The target is a STAS domain-containing protein from Aliamphritea, and the binder is an antibody Fv, with each chain numbered sequentially.

Target sequence: MAPFSCKPEAPDTLLLSGDLIFATAEHARQVTEARLAERTGRVVMDFSEISRVDSSALAFWLSCQRLAERNSLSLEAYNFPDEMVQMAELVGLSSSRIWK

Starting heavy and light chains: VH: DVQLQESGPSLVKPSQTLSLTCSVTGDSISFRHWSWIRKFPGNRLEYMGYVNSSGGTYYNPSLKSRISITRDTSKNQYYLDLNSVTTEDTATYYCANLSSGYWGQGTLVTVSA VL: DIVLTQSPATLSVTPGNSVSLSCRASQSVWRNLHWYQQKSHESPRLLIKYTPYPMSGIPSRFSGSGSGTDFTLSINSVETEDFGMYFCQQRYQRPQTFGGGTKLEIK

Predicted complex (target, then binder):
Amino acid sequence: MAPFSCKPEAPDTLLLSGDLIFATAEHARQVTEARLAERTGRVVMDFSEISRVDSSALAFWLSCQRLAERNSLSLEAYNFPDEMVQMAELVGLSSSRIWK
Amino acid sequence: DVQLQESGPSLVKPSQTLSLTCSVTGDSISFRHWSWIRKFPGNRLEYMGYVNSSGGTYYNPSLKSRISITRDTSKNQYYLDLNSVTTEDTATYYCANLSSGYWGQGTLVTVSA
Amino acid sequence: DIVLTQSPATLSVTPGNSVSLSCRASQSVWRNLHWYQQKSHESPRLLIKYTPYPMSGIPSRFSGSGSGTDFTLSINSVETEDFGMYFCQQRYQRPQTFGGGTKLEIK
Repeated sequence: MAPFSCKPEAPDTLLLSGDLIFATAEHARQVTEARLAERTGRVVMDFSEISRVDSSALAFWLSCQRLAERNSLSLEAYNFPDEMVQMAELVGLSSSRIWK
Repeated sequence: DVQLQESGPSLVKPSQTLSLTCSVTGDSISFRHWSWIRKFPGNRLEYMGYVNSSGGTYYNPSLKSRISITRDTSKNQYYLDLNSVTTEDTATYYCANLSSGYWGQGTLVTVSA
Repeated sequence: DIVLTQSPATLSVTPGNSVSLSCRASQSVWRNLHWYQQKSHESPRLLIKYTPYPMSGIPSRFSGSGSGTDFTLSINSVETEDFGMYFCQQRYQRPQTFGGGTKLEIK
């Protein structure tokens, strides 16, 4: 199991790394939302270093989106894992709503 | 800081397997995506594939069953095997972590009889 | 695969002048478009990740712009150390692909 990490890479970019699965999702949510709460304007969440995902990853993203809406952040995801796209489509969410 | 260094033979005969090692210092290969990229004569770059923090892999479909990327976390190394090479596989091979922008120095591998 | 077309193939410039290098994608890559510089006998150096954001330590004369399919790397007041190859890369969709490159050379 690769531990989850969320680190600033640029003023508006957070680099996510490690596993985003059931065992890591609550920690991932807590640390990532803390990073988002420090920010205003536009934020990019870069998934390029995320390795494993399960359905918890989709819930994690939706939780981040809800926080962003409450705080008026413009939240974008880059390098959204193919597995997360596939899971979202399986449960009926459109790709245009979730990621870019 | 993070450093990557490619090593392996500079000359490989056609039909053999090209095998390279990337040695990583300053970061653990257990935490990131670690890539192989090659540059052909004439400056064309091709992304070959990666091994991720969980040992999962992705391979460019253009290389299909010819490519294998593996790792040894105890040595902090990852590897490229490219099977059944031809002269068209002559290139400079780089190991890299693309998100951080760290690349190795590159190693020229010539495929010739 | 997403094809990146860089133009021009070669750009000759006198130091001190400004240039713009073009990268056009065969489909939208949003802002997931990156720029590299590669000088002779060196590995690629990442200049811009997720256009327009420069990497730490990149001189301010380098700037990226664009989104979707049309992207530009601008170099204001080119210096002699800037001559070499420039590549764009998309990481929006696997396999990640590179443009064919633009050679920046002294006029």

The site spans a set of target strands, bearing Glu9, Arg42, Val44, Asp46, Glu76 and Tyr78, and the loops that hold Asp19, Ser48 to Arg52, Asn79 and Lys100. All structures and changes in binding described here come from computation, not measurement.

## Trial 1: CDR-H1 and CDR-L3

With heavy Arg32Asn and light Tyr92Asp, predicted binding is far looser than that of the baseline, initially the starting design. The original side chains rest against target Glu49 and Lys100, respectively. The variant cannot be placed reliably, so its contacts are unknown.

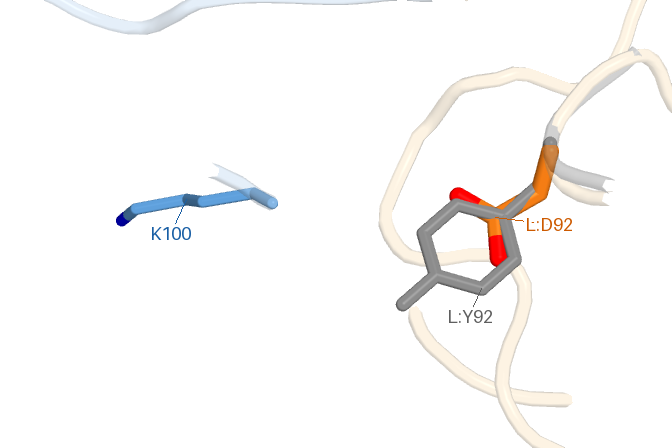
Light Tyr92Asp near target Lys100, with the old side chain gray, the new one orange and target residues blue. Dashes in these pictures mark polar contacts in a single prediction; a bond that most other predictions lack is treated as absent in the text.

## Trial 2: CDR-L2 and CDR-L3

Computationally, the binder carrying light Tyr53Gly/Arg91Phe/Tyr92Asp binds very unfavorably. Glycine forfeits the hydrogen bonds of Tyr53 to target Asp12 and Arg42, while Arg91 only grazes target Asn79. No dependable pose emerges; Asp92 is common to both trials but is never tested alone.

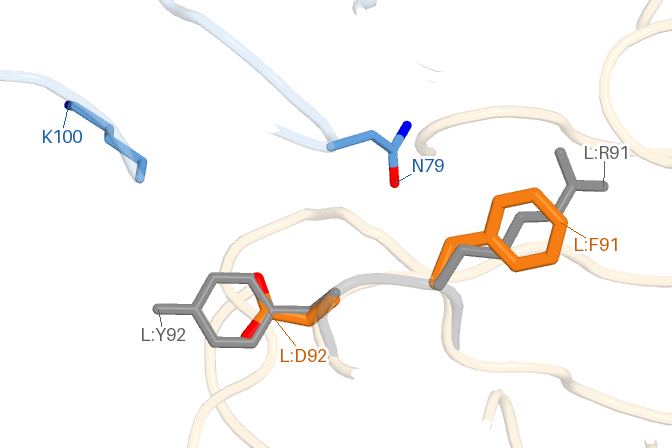
Light Arg91Phe/Tyr92Asp near target Asn79 and Lys100.

## Trial 3: CDR-H3, CDR-L2 and CDR-L3

Binding under heavy Ser99Pro and light Tyr53Leu/Arg91Asp is predicted to be severely impaired. Proline cannot reproduce the hydrogen bond from Ser99 to target Glu49, nor leucine those of Tyr53. With the pose uncertain, these remain only possible causes.

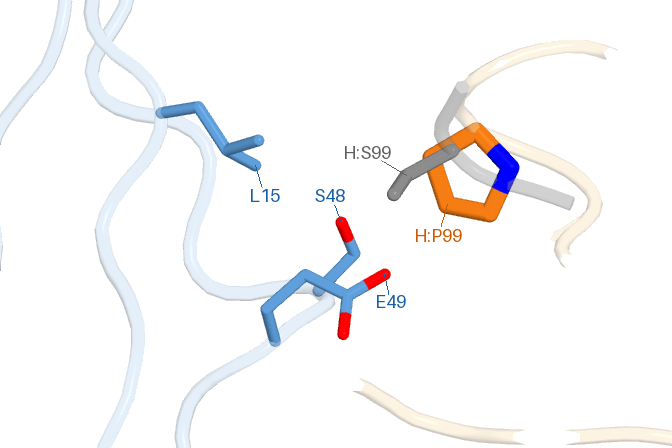
Heavy Ser99Pro near target Leu15, Ser48 and Glu49.

## Trial 4: CDR-H1, CDR-H3 and CDR-L3

With heavy Phe31Ser/Gly101Ala and light Tyr92Lys, the binder is predicted to hold tighter, and it becomes the baseline. Heavy residue 31 gives up target Pro3, and residue 101 makes no lasting contact in either form. Light Lys92 retains target Lys100, adds Tyr78 and bonds through its backbone to Asn79. Light Trp30 also gains packing against target Asp12, Arg42 and Val44, so broader light-chain contact may explain the gain.

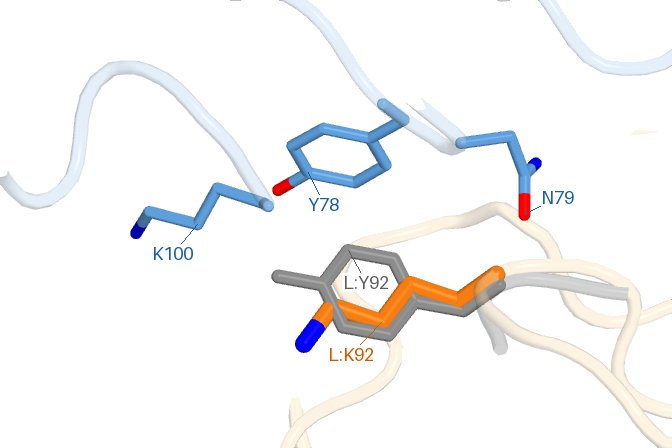
Light Tyr92Lys with target Tyr78, Asn79 and Lys100.

## Trial 5: CDR-H2

Computationally, heavy Asn52Asp/Ser54Asp binds far less favorably than the baseline. Both original residues hydrogen-bond to target Ser51, and Ser54 also to Asp19. The variant has no reliable pose, but added negative charge beside Asp19 is plausibly repulsive.

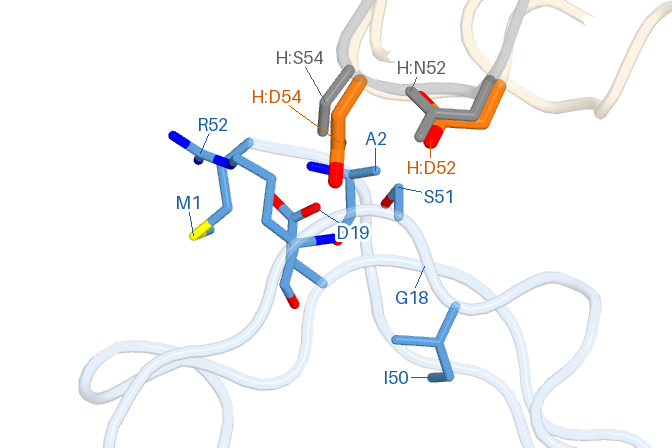
Heavy Asn52Asp/Ser54Asp near target Asp19, Ser51 and Arg52.

## Trial 6: CDR-H1, CDR-H2 and CDR-L2

Binding under heavy Arg32Gly/Ser54Asn and light Tyr53Phe is predicted to be impaired. In the baseline, heavy Arg32 lies near the like charge of target Lys7, and light Tyr53 rests on target Ala10 and Pro11. The variant's placement is too uncertain for contacts to explain the loss.

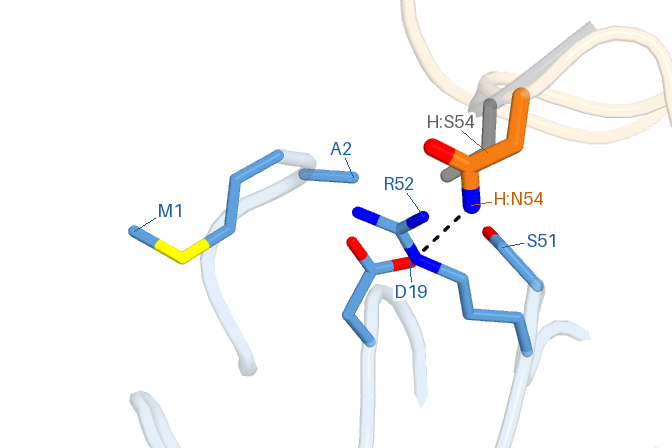
Heavy Ser54Asn near target Asp19, Ser51 and Arg52.

## Trial 7: CDR-H3 and CDR-L1

With heavy Ser100Phe and light Trp30Asp, predicted binding is looser. Heavy residue 100 has no stable contact before or after. The indole of Trp30 covers target Asp12, Arg42, Val44 and Tyr78, whereas the small, charged aspartate holds none of them, and the pose shifts. This lost packing is the likelier cause.

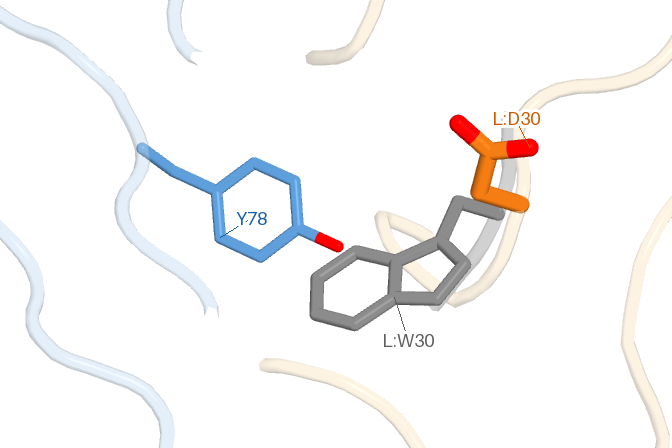
Light Trp30Asp near target Tyr78.

## Trial 8: CDR-H1 and CDR-H2

Computationally, heavy Ser30Thr/Arg32Gly/Ser54Asn binds comparably to the baseline, which is retained. Asn54 keeps the hydrogen bonds to target Asp19 and Ser51. Thr30 loses a marginal contact with target Ala2, and Gly32 only brushes target Glu49.

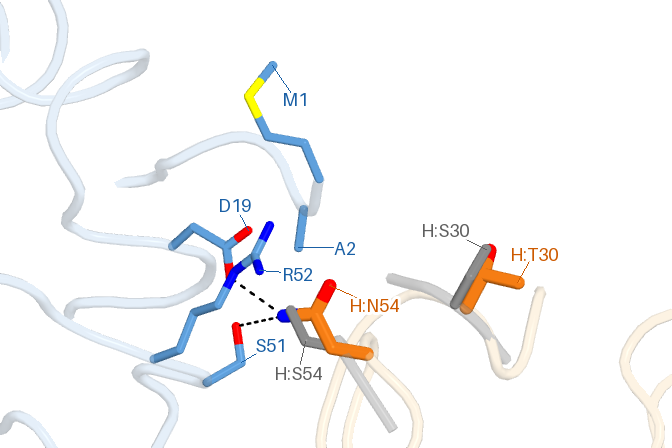
Heavy Ser30Thr/Ser54Asn with target Ala2, Asp19 and Ser51.

## Trial 9: CDR-H2 and CDR-L2

Binding under heavy Ser54Asn and light Tyr53Phe is predicted to be greatly improved, and both edits are carried forward. The longer Asn54 reaches the backbone of target Ala2 while keeping Asp19 and Ser51, and Phe53 moves onto target Arg42. In the shifted pose, heavy Arg32, His33 and Asn97 all gain contacts with target Glu49. Trial 6 differs only by heavy Arg32Gly, so the arginine matters in this background, probably by engaging Glu49.

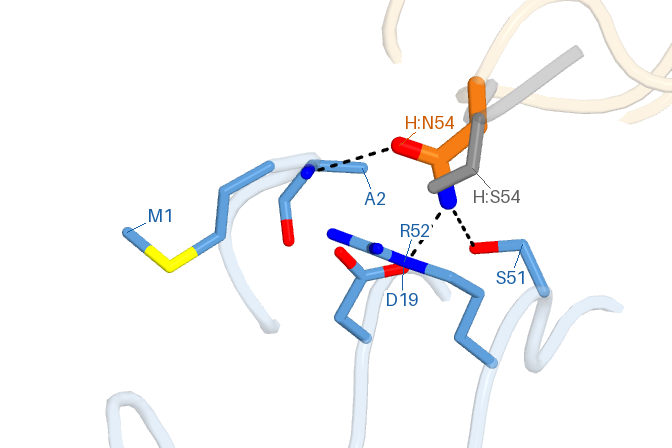
Heavy Ser54Asn with target Ala2, Asp19 and Ser51.

## Trial 10: CDR-H2 and CDR-L2

With heavy Ser53Ala and light Phe53Leu, predicted binding is tighter, giving a new baseline. The alanine sacrifices a hydrogen bond to target Ser51, while the leucine extends packing from target Arg42 to Val44, a patch that may suit a branched aliphatic group. Light Lys49 exchanges its salt bridge with target Glu9 for a hydrogen bond to Thr13. Leu53 also appeared in trial 3, where its companion edits or the earlier background may have been responsible.

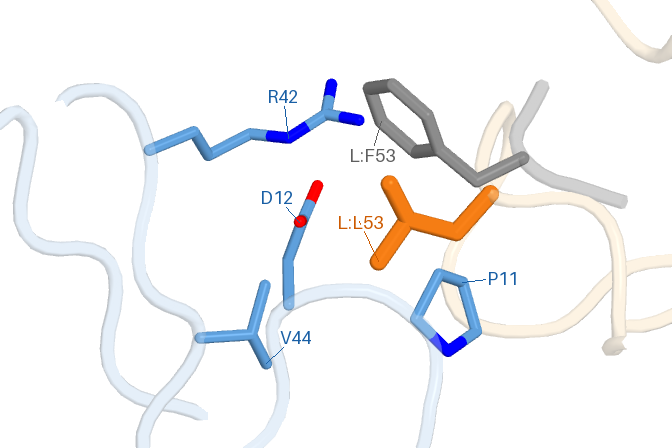
Light Phe53Leu with target Arg42 and Val44.

## Trial 11: CDR-H1 and CDR-L2

Computationally, the binder carrying heavy Arg32Pro and light Pro54Glu binds very unfavorably. Arg32 now forms a salt bridge with target Glu49, which proline cannot supply, whereas Pro54 merely grazes target Pro11. The lost bridge is a reasonable suspect, although the variant's pose is unresolved.

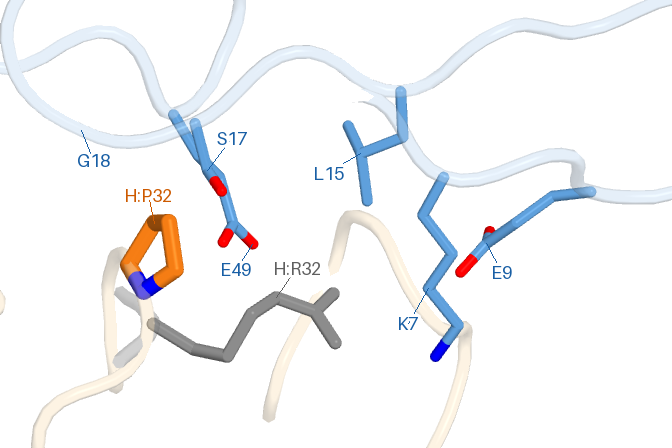
Heavy Arg32Pro near target Lys7 and Glu49.

## Trial 12: CDR-H1, CDR-L1 and CDR-L2

Binding under heavy Arg32Gly and light Trp30Asp/Leu53Phe is predicted to be severely impaired, with no trustworthy pose. The edits remove the salt bridge to target Glu49, the ring now resting on target Trp99 and Lys100, and the leucine beside target Val44. Their costs cannot be separated.

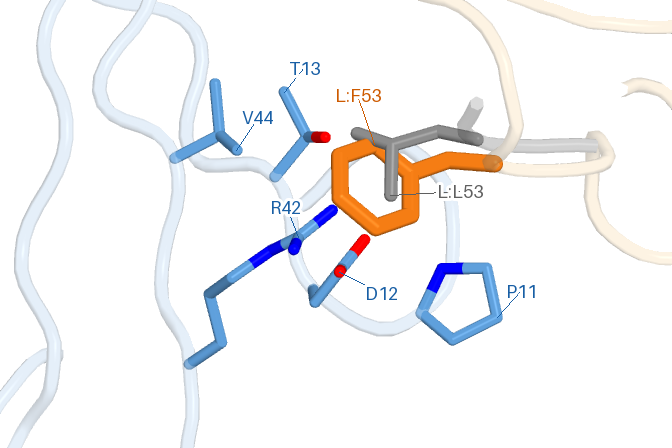
Light Leu53Phe near target Arg42 and Val44.

## Trial 13: CDR-H2, CDR-H3 and CDR-L1

With heavy Ala53Ser/Ser100Pro and light Trp30Asn, predicted binding is far looser. Ser53 regains its bond to target Ser51, but Pro100 loses one to target Glu9, and Asn30 leaves target Trp99 and scarcely reaches Lys100. Heavy Arg32 and His33 also lose contacts with target Glu49. One restored bond apparently cannot offset these losses.

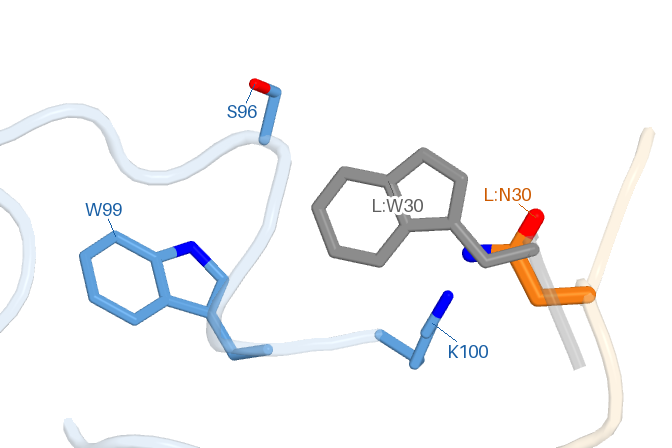
Light Trp30Asn near target Trp99 and Lys100.

## Trial 14: CDR-H1, CDR-L1 and CDR-L2

Computationally, heavy Arg32Gly with light Trp30Tyr/Pro54Leu binds far less favorably than the baseline. The pose shifts, taking Tyr30 onto target Asp12, Arg42, Val44 and Tyr78, while Leu54 makes no lasting contact. Gly32 offers no salt bridge and heavy His33 loses hydrogen bonds to target Glu49, which may outweigh the new packing.

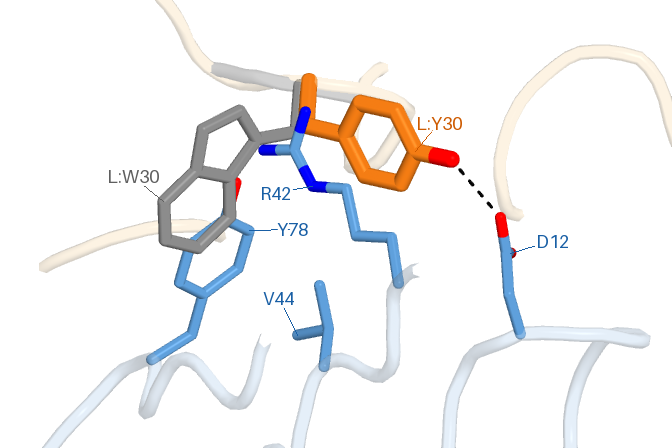
Light Trp30Tyr with target Asp12, Arg42, Val44 and Tyr78.

## Trial 15: CDR-H2, CDR-L1 and CDR-L2

Binding under heavy Asn52Asp and light Trp30Tyr/Pro54Leu is predicted to be improved, and this variant becomes the baseline. The edited residues do little to explain it: Tyr30 keeps only target Lys100, while Asp52 and Leu54 skim target Ser51 and Pro11. Elsewhere, heavy His33 takes over the Ser51 bond from heavy Asn54, and light Lys49 bonds to the backbone of target Ala10.

The contrast with trial 14 lies in keeping heavy Arg32 and adding Asp52. Tolerance of Asp52 here suggests that Asp54, or the paired charges, caused the loss in trial 5.

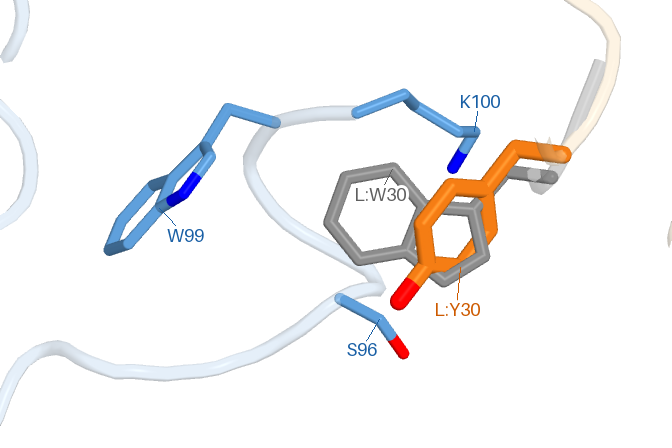
Light Trp30Tyr near target Trp99 and Lys100.

## Trial 16: CDR-H1, CDR-H2 and CDR-L1

With heavy His33Pro/Asn54Tyr and light Arg31Ser, predicted binding is far looser. Tyr54 gains contacts, spreading across target Met1, Ala2, Asp19, Ser51 and Arg52. However, proline, lacking both the imidazole and a backbone NH, loses the hydrogen bonds of His33 to target Glu49 and Ser51. Light Ser31 abandons a salt bridge with target Glu76 and packing on Tyr78. These losses probably dominate.

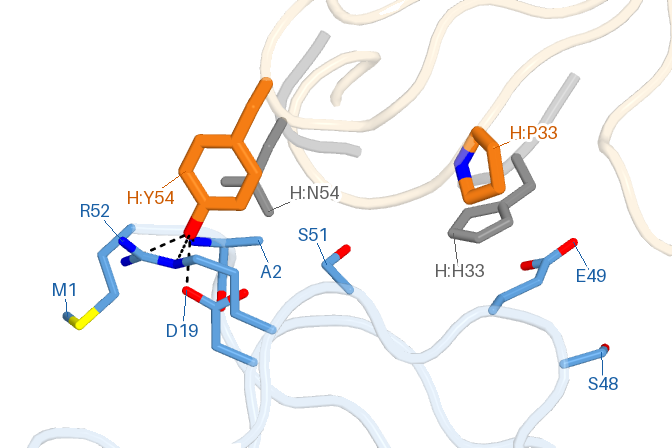
Heavy His33Pro/Asn54Tyr with target Asp19, Glu49, Ser51 and Arg52.

## Requirements of the site

The best design is that of trial 15, which has a confidently modelled interface and is predicted to bind far better than the start. It carries heavy Phe31Ser/Asn52Asp/Ser53Ala/Ser54Asn/Gly101Ala and light Trp30Tyr/Tyr53Leu/Pro54Leu/Tyr92Lys.

Final sequences: VH: DVQLQESGPSLVKPSQTLSLTCSVTGDSISSRHWSWIRKFPGNRLEYMGYVDANGGTYYNPSLKSRISITRDTSKNQYYLDLNSVTTEDTATYYCANLSSAYWGQGTLVTVSA VL: DIVLTQSPATLSVTPGNSVSLSCRASQSVYRNLHWYQQKSHESPRLLIKYTPLLMSGIPSRFSGSGSGTDFTLSINSVETEDFGMYFCQQRKQRPQTFGGGTKLEIK

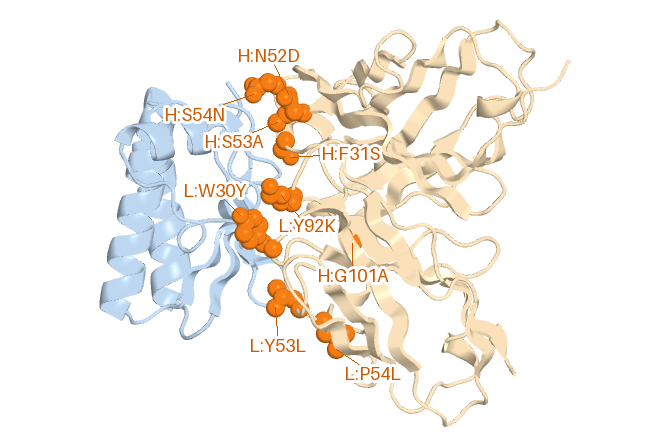
The final complex, with the target pale blue, the binder pale orange and side chains that differ from the start as orange spheres.

The predictions favor surrounding target Glu49 with a positive charge at heavy 32 and hydrogen-bonding residues at heavy His33, Asn97 and Ser99. They also favor a neutral polar residue at heavy 54, with asparagine linking target Ala2 and Asp19. In the light chain, the preferred design has an aromatic ring at 30, leucine at 53 against target Arg42, and Arg31 paired with target Glu76. Light Tyr50, never varied, covers target Val44 and Tyr78 and bonds to Asp46 and Asn79.

Because the edits came in groups, the cautions are inferences. The predictions disfavor proline at heavy 32, 33, 99 or 100, aspartate at heavy 54 or light 92, small polar residues at light 30, and removal of heavy Arg32 once it engages Glu49. Extra contacts elsewhere do not appear to compensate for a weakened hold on that glutamate.